The binder covered a surface of Leprecan-like 1 isoform 2, from Kyanoviridae, that ran from a helical face across exposed strand residues to an adjoining loop. It was a 65-residue minibinder of three helices, with helix 2 lying along the middle of this surface and helices 1 and 3 reaching its edges.

The target sequence, possibly a single domain of the protein, was: MLNEVYLTDNFLSDDICNWFMSFHQTMFPLYGSEFENRRIINLTELTHVLYNNNLPYDVTDYLKIVQANLTTEVRKYDPKAFPNYIHCTEWTAPIYQPIHTDFDEHVWTSILYLNDNFTGGNTIIEGEKIPPKKGGNTIIEGEKIPPKKGSVITFKGELKHGVEEVTEGNRYTISVWYKNHIGVNKYR

The starting binder sequence was: MTAKEEMKELMRQFEEAAKDPNAKKELKQLFAILFTYSFLYDDDEDITEMFEEFAKRFYEVMDAM

Predicted starting complex, target first:
Amino acid sequence: MLNEVYLTDNFLSDDICNWFMSFHQTMFPLYGSEFENRRIINLTELTHVLYNNNLPYDVTDYLKIVQANLTTEVRKYDPKAFPNYIHCTEWTAPIYQPIHTDFDEHVWTSILYLNDNFTGGNTIIEGEKIPPKKGGNTIIEGEKIPPKKGSVITFKGELKHGVEEVTEGNRYTISVWYKNHIGVNKYR
Amino acid sequence: MTAKEEMKELMRQFEEAAKDPNAKKELKQLFAILFTYSFLYDDDEDITEMFEEFAKRFYEVMDAM
């Protein structure tokens, strides 16, 4: 667990966090999609639009933060890491995410909190230690990581994780899934 | 592999994927990956030029699809 979960506080300034939330609110109607009550902008698929069109927002500097600065941070743990998918996501209460693992090819996952003025919504990361089965004895609960605006959590993609229920407000995150091999996965 | 060698391999994968008219999502993903190299190595003029030439090729391919 300890060498598989990393937390960096104050990775983004408040102004940059606010910019990404405004970006989401403005661009979601044009480029967003909803999946399981999450409002998702796929920044990976949108990059070519943002690069070419000089949208009314100065997006290039902000893309550098997610695509380069965060990748540089993750490369402290895995020098070959590079981003495969990048989502900017709004979660509107009530909502939770069940415990799951990410795709096998995604060796690292980063979750960047854009705000923390909501209730609930802790990130849950379970360790590798296997708890007793149902009906047995004590289950060792994973670590609960509370939201903190501008912080980023990076963890091994094989770790089980989820999000506790957001009971009030809107949770905004940027999620990045990293590979450490060349190439794209074919879409399923 | 060096960063430049990685970019060349990704560009090869782009041209192979472009043969499938249904591969637009893969092409957009390759654009984002190659764009990341231009930020990670922004002090390397060769990498910047490689990405700029790739970007021109990307839009030519997408317009033809």
């Amino acid at each position: 667990m300890l060498n598989e979960v990393y937390l960096t506080d104050n990775f983004l300034s408040d102004d940059i966090c606010n910019w990404f939330m405004s970006f989401h609110q403005t661009m979601f109607p044009l480029y967003g999609s909803e999946f399981e009550n999450r409002r998702i902008i796929n920044l990976t698929e949108l990059t070519h639009v943002l690069y070419n069109n000089n949208l009314p927002y100065d997006v290039t500097d902000y893309l550098k933060i997610v695509q380069a600065n965060l990748t540089t941070e993750v490369r402290k743990y895995d020098p070959k890491a590079f981003p495969n998918y990048i989502h900017c996501t709004e979660w509107t209460a009530p909502i939770y995410q069940p415990i799951h693992t990410d795709f096998d090819e995604h060796v690292w996952t980063s979750i960047l909190y854009l705000n923390d003025n909501f209730t609930g919504g802790n990130t849950i990361i379970e360790g590798e230690k296997i708890p007793p089965k149902k009906g047995g004895n004590t289950i060792i609960e994973g670590e609960k990581i509370p939201p903190k605006k501008g912080s980023v959590i990076t963890f091994k993609g094989e770790l089980k994780h989820g999000v506790e229920e957001v009971t009030e407000g809107n949770r905004y995150t940027i999620s990045v899934w990293y590979k450490n091999h060349i190439g794209v996965n074919k879409y399923r | 592999m060096t960063a430049k060698e990685e970019m060349k391999e990704l560009m090869r994968q782009f041209e192979e994927a472009a043969k499938d008219p249904n591969a637009k999502k893969e092409l957009k993903q390759l654009f984002a990956i190659l764009f990341t190299y231009s930020f990670l190595y922004d002090d390397d003029e060769d990498i910047t030029e490689m990405f700029e030439e790739f970007a021109k090729r990307f839009y030519e391919v997408m317009d033809a699809m």

Binder helix 1 met the target loop at I182, and helix 3 met the target's helical residues H48, Y51 and N52. Helix 2 touched both regions, as well as target strand residues F82 to Y85 and the helix bearing K64, A68 and T71. All structures and outcomes described here came from computation, and none from measurement. Each variant carried a change to the binder and was compared with its parent, the best design so far, termed the incumbent.

Binding was evaluated for F58L, which was predicted to hurt it severely. In helix 3, F58 had rested against target H48, whereas the leucine variant could not be placed reliably on the target. An aromatic ring offers histidine a flat face that leucine lacks, which may explain the loss, although no new contacts could be examined. The starting design remained the incumbent.

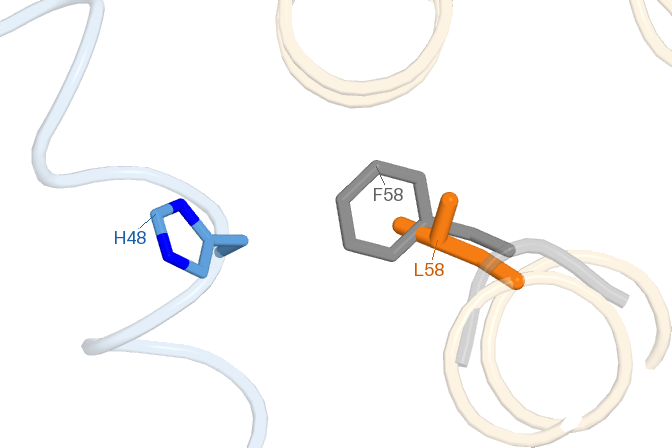
F58L beside target H48, with the old side chain in gray, the new one in orange and target residues in blue. Dashes in these pictures mark polar contacts in a single prediction; a bond that most other predictions lack is treated as absent in the text.

With F51M, predicted binding went down. Binder F51, also in helix 3, had lain against target Y51, which the methionine only grazed. Binder T36 and L40 gained contact with target F82, but K25 parted from target E45, and Q29 lost its contact with target T44 and a hydrogen bond to N84. A flexible thioether probably supported the tyrosine less well than a rigid ring, and F51 was retained.

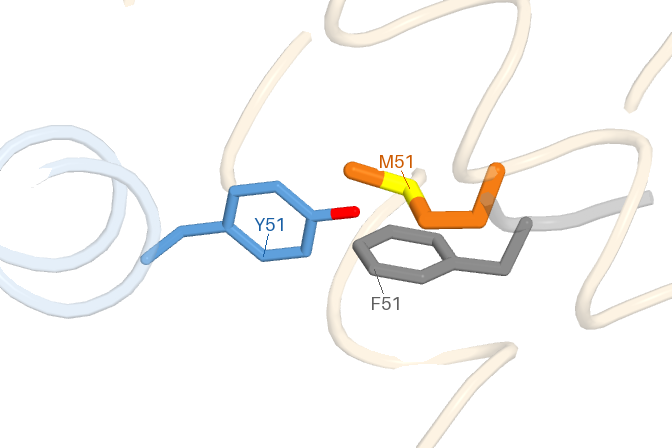
F51M beside target Y51.

Once Q13F was in the sequence, expected affinity was about the same. The helix 1 glutamine had only brushed target I182, G183 and V184, and phenylalanine settled against that stretch. Meanwhile, binder M1, L30 and L40 lost their respective contacts with target I182, V184 and A68. The gains and losses may have cancelled, and the change was not kept.

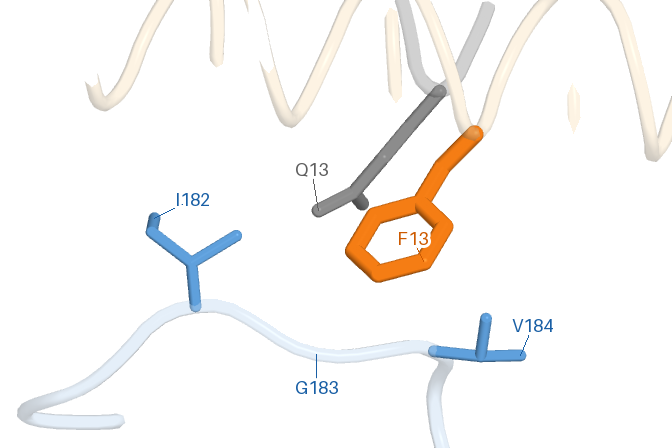
Q13F with target I182, G183 and V184.

Relative to the incumbent, E9A seemed to leave modelled complex formation essentially unaffected. E9 in helix 1 had leaned on target I182, while alanine made no lasting contact. Binder M1 and L30 also lost touch with the target loop, and the salt bridge from binder D42 to target K64 disappeared. These interactions apparently contributed little, and the incumbent stood.

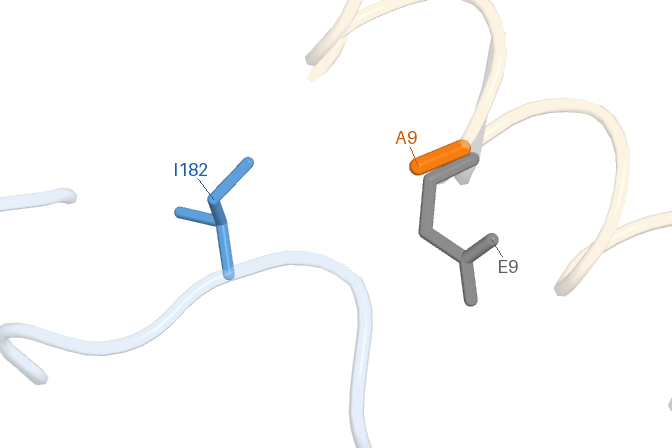
E9A beside target I182.

The E6R variant was predicted to be a far worse binder than the incumbent. E6 in helix 1 had contacted target I182, but arginine yielded no dependable bound arrangement. Reversing the charge near target K80 could have introduced repulsion, though this remained conjecture without a trustworthy structure. The change was discarded.

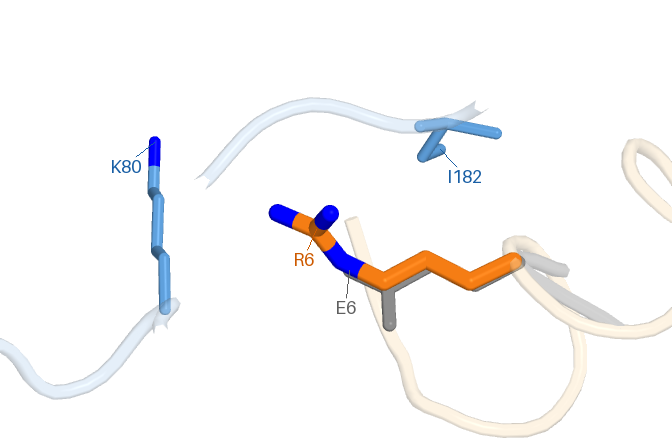
E6R, superimposed on the earlier design's pose, with target K80 and I182.

When E6Y was tried, computed binding dropped. Tyrosine preserved the contact with target I182, but binder Q29 lost target T44 and binder L30 lost target V184. Touching I182 was evidently not enough. Both replacements at this position removed a negative charge, suggesting that glutamate suited a neighbourhood containing target K80 and K179, and E6 stayed.

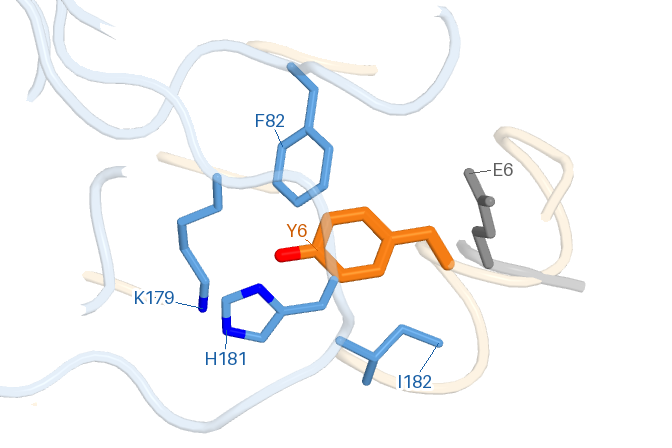
E6Y with target F82, K179, H181 and I182.

Binding was next evaluated for D42G, which neither helped nor hurt it appreciably in the prediction. D42, in the loop after helix 2, had formed a salt bridge with target K64. Glycine had no persistent partner, while binder F35 gained contact with target Q67. As with E9A, the bridge appeared dispensable, as ion pairs exposed to water often are. The change was not adopted.

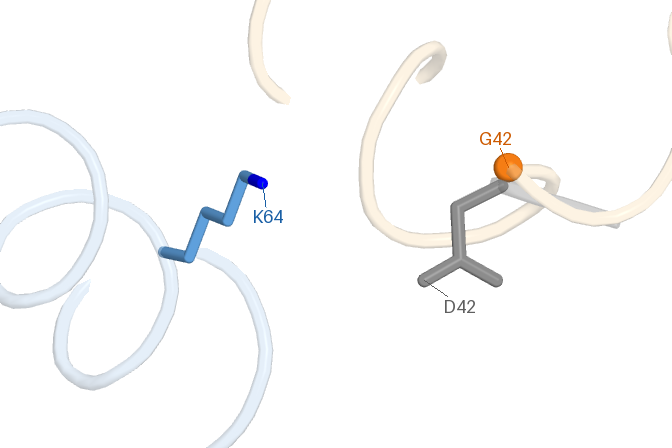
D42G beside target K64.

With Q29H, predicted binding went up. The helix 2 glutamine had contacted target T44, Y85 and V184 and formed hydrogen bonds to the backbone and side chain of N84. Histidine kept all of these except the V184 contact, and binder T36 and L40 came against target F82. Its ring may have held the same polar interactions with less conformational freedom. The F82 contacts alone were an unlikely explanation, since F51M had also produced them. Q29H became the incumbent.

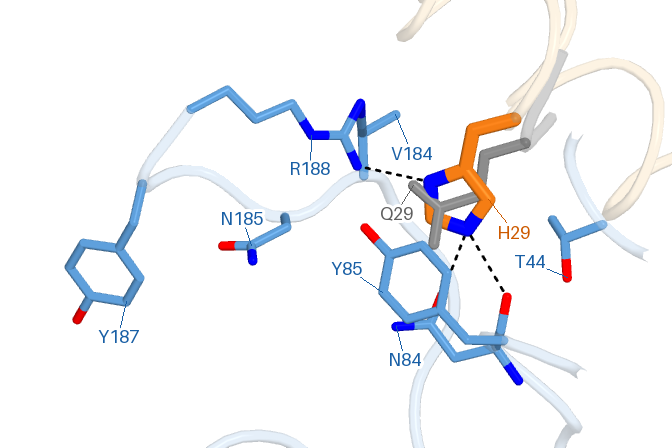
Q29H among target residues including T44, N84, Y85 and V184.

Once Y37F was added, expected affinity was little changed. Y37 in helix 2 had sat against target F82, and phenylalanine kept that contact while also reaching target I182. Neither the lost hydroxyl nor the added contact seemed to matter much, and Y37 was retained.

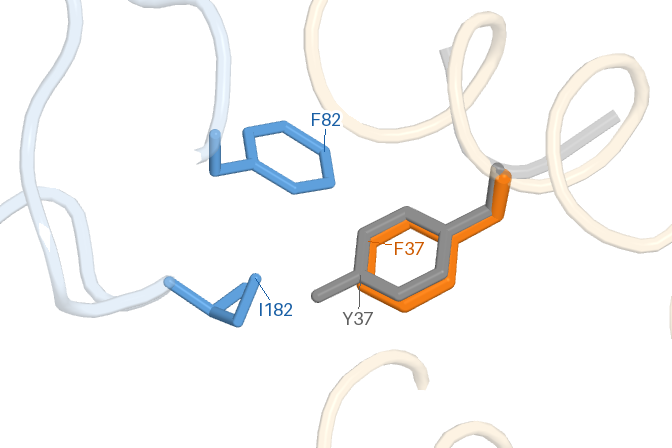
Y37F with target F82 and I182.

Relative to the incumbent, F58I seemed to disfavor modelled complex formation. Isoleucine did not maintain the phenylalanine's contact with target H48. Binder K25 lost its packing and salt bridge with target E45, and H29 lost target T44. A new contact from binder Q13 to target G183 and a hydrogen bond from binder Y59 to target N52 did not make up the difference. As with leucine, hydrophobicity alone appeared insufficient, and the change was dropped.

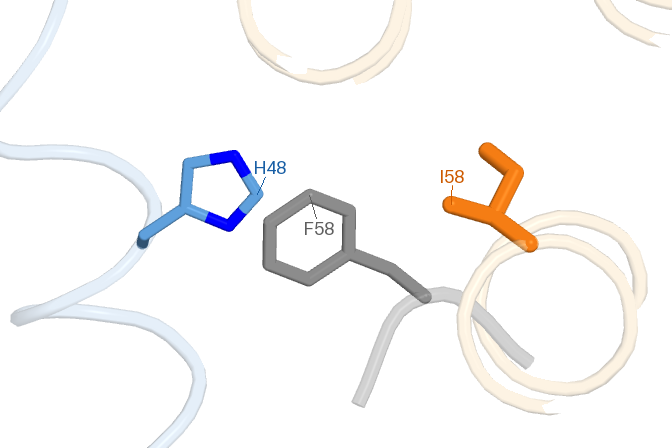
F58I beside target H48.

The I33V variant was a worse predicted binder than the incumbent. At this helix 2 position, both side chains touched target F82, while binder F39 exchanged target L63 for A68. The contacts did not clearly explain the result, although valine, one carbon smaller, may have filled the space less completely. It was not carried forward.

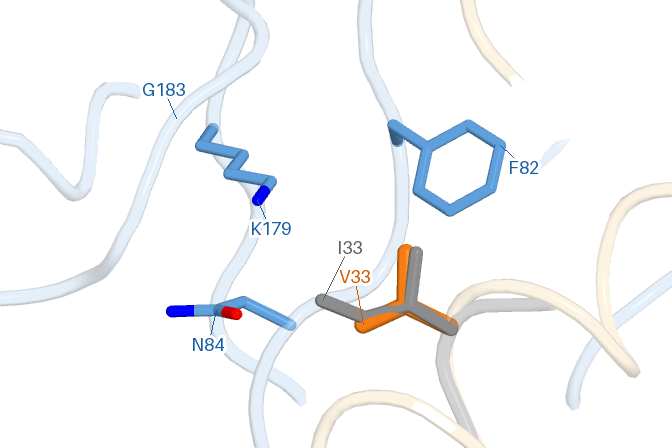
I33V with target F82, N84, K179 and G183.

When Y37T was tried, computed binding held roughly steady. Threonine gave up the tyrosine's contact with target F82. Binder I33 and T36 also withdrew from that residue, and F39 from target L63. In helix 1, however, E6 reached target F82, and R12 and Q13 formed hydrogen bonds to the target backbone at Y187 and I182, respectively. This rearrangement may have compensated for the missing ring. The incumbent was unchanged.

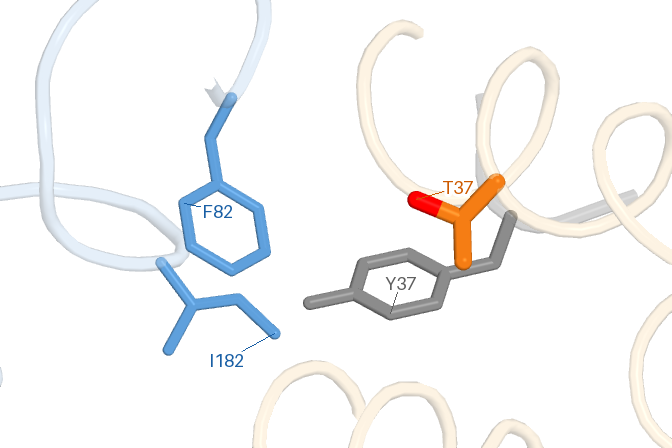
Y37T with target F82 and I182.

Binding was evaluated for F35K, which was predicted to hurt it greatly. F35 in helix 2 had covered target T47 and Y51, and with lysine the binder's placement became uncertain. Putting a charge into this largely nonpolar contact would probably cost both aromatic packing and hydration of the amine. F35 was kept.

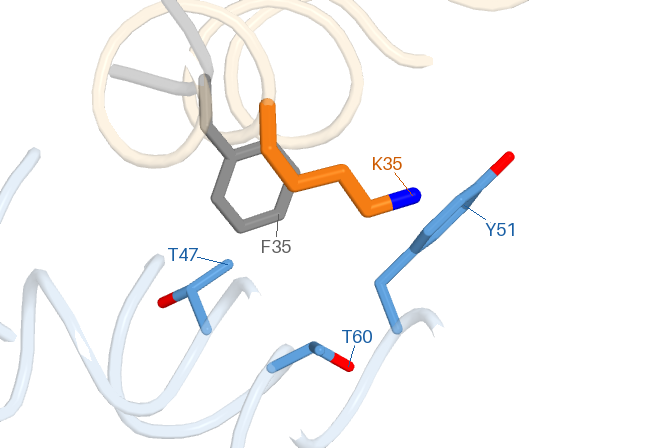
F35K with target T47, Y51 and T60.

With F58A, predicted binding went down sharply. Alanine did not hold the contact that phenylalanine had made with target H48, and binder Y59 lost its hydrogen bond to the backbone of that histidine. Binder F35 also separated from target Y51, and H29 from target T44. Taken with the leucine and isoleucine variants, this suggested that the F58 ring helped seat the surrounding interface. The change was rejected.

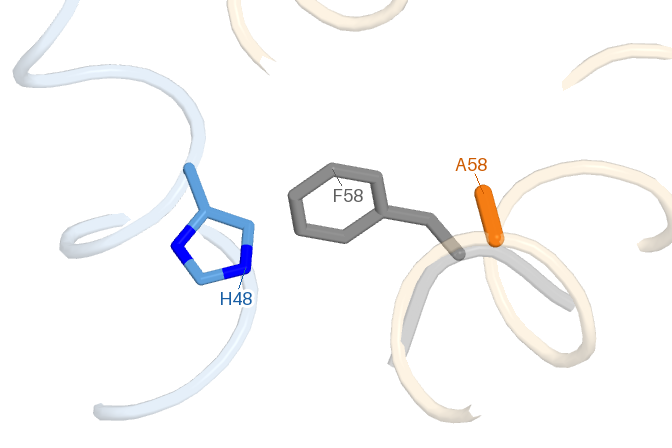
F58A beside target H48.

Once F51M was in the sequence, this time alongside Q29H, expected affinity was much lower. Methionine again only skimmed target Y51, where phenylalanine had made full contact. Binder K25 lost its packing and salt bridge with target E45, and H29 lost target T44, while binder R12, Q13 and E16 gained interactions with target Y187. Extra contacts from helix 1 apparently could not replace those on the helical face, and F51 again stayed.

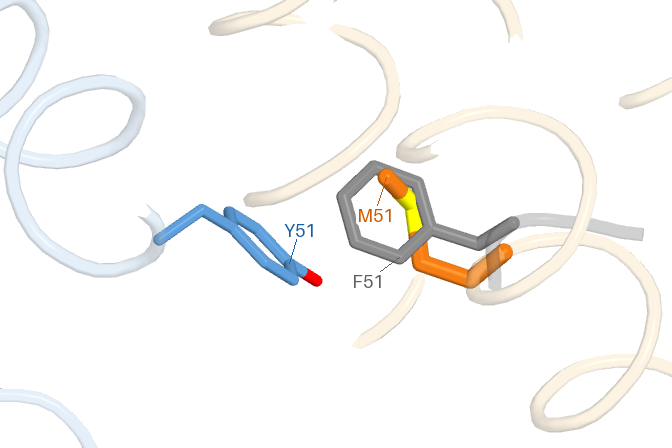
F51M beside target Y51.

Relative to the incumbent, I33L seemed to favor modelled complex formation. Isoleucine had contacted target F82, and leucine kept this contact while extending to target K179 and G183. The side chains are isomers, but leucine branches farther from the backbone. Together with the valine result, this suggested that the site rewarded nonpolar bulk carried away from the helix. The change was kept.

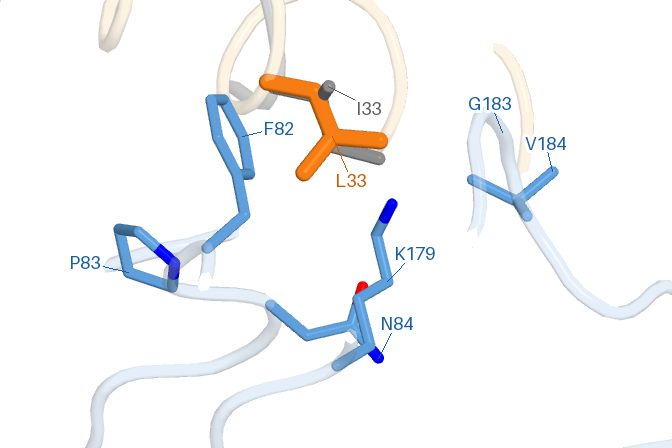
I33L among target residues including F82, K179 and G183.

The best design overall was Q29H+I33L, which had a confidently modelled interface and was predicted to bind far better than the starting design.

Its sequence was: MTAKEEMKELMRQFEEAAKDPNAKKELKHLFALLFTYSFLYDDDEDITEMFEEFAKRFYEVMDAM

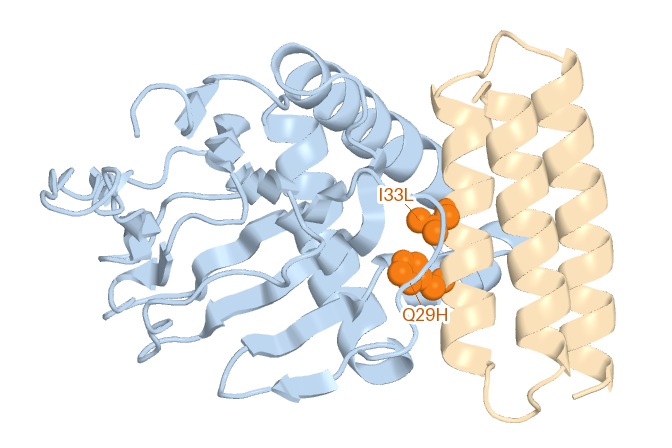
The final complex, with the target in pale blue, the binder in pale orange and the side chains changed by Q29H+I33L as orange spheres.

For this target, the predictions favored an interface carried by binder helix 2 and braced by aromatic residues of helix 3. On the helical face, they favored phenylalanine at binder positions 35, 51 and 58, against target T47, Y51 and H48. Toward the strands and loop, they favored histidine at position 29, hydrogen bonded to target N84, and leucine at position 33, reaching target F82, K179 and G183. Glutamate was preferred at position 6. Binder F31, T36, F39, L40 and Y59 also lay in the interface but were not varied, while positions 9, 13, 37 and 42 tolerated the changes tried without benefit. The predictions argued against nonaromatic replacements at 51 or 58, lysine at 35, a smaller side chain at 33, and arginine or tyrosine in place of the acid at 6.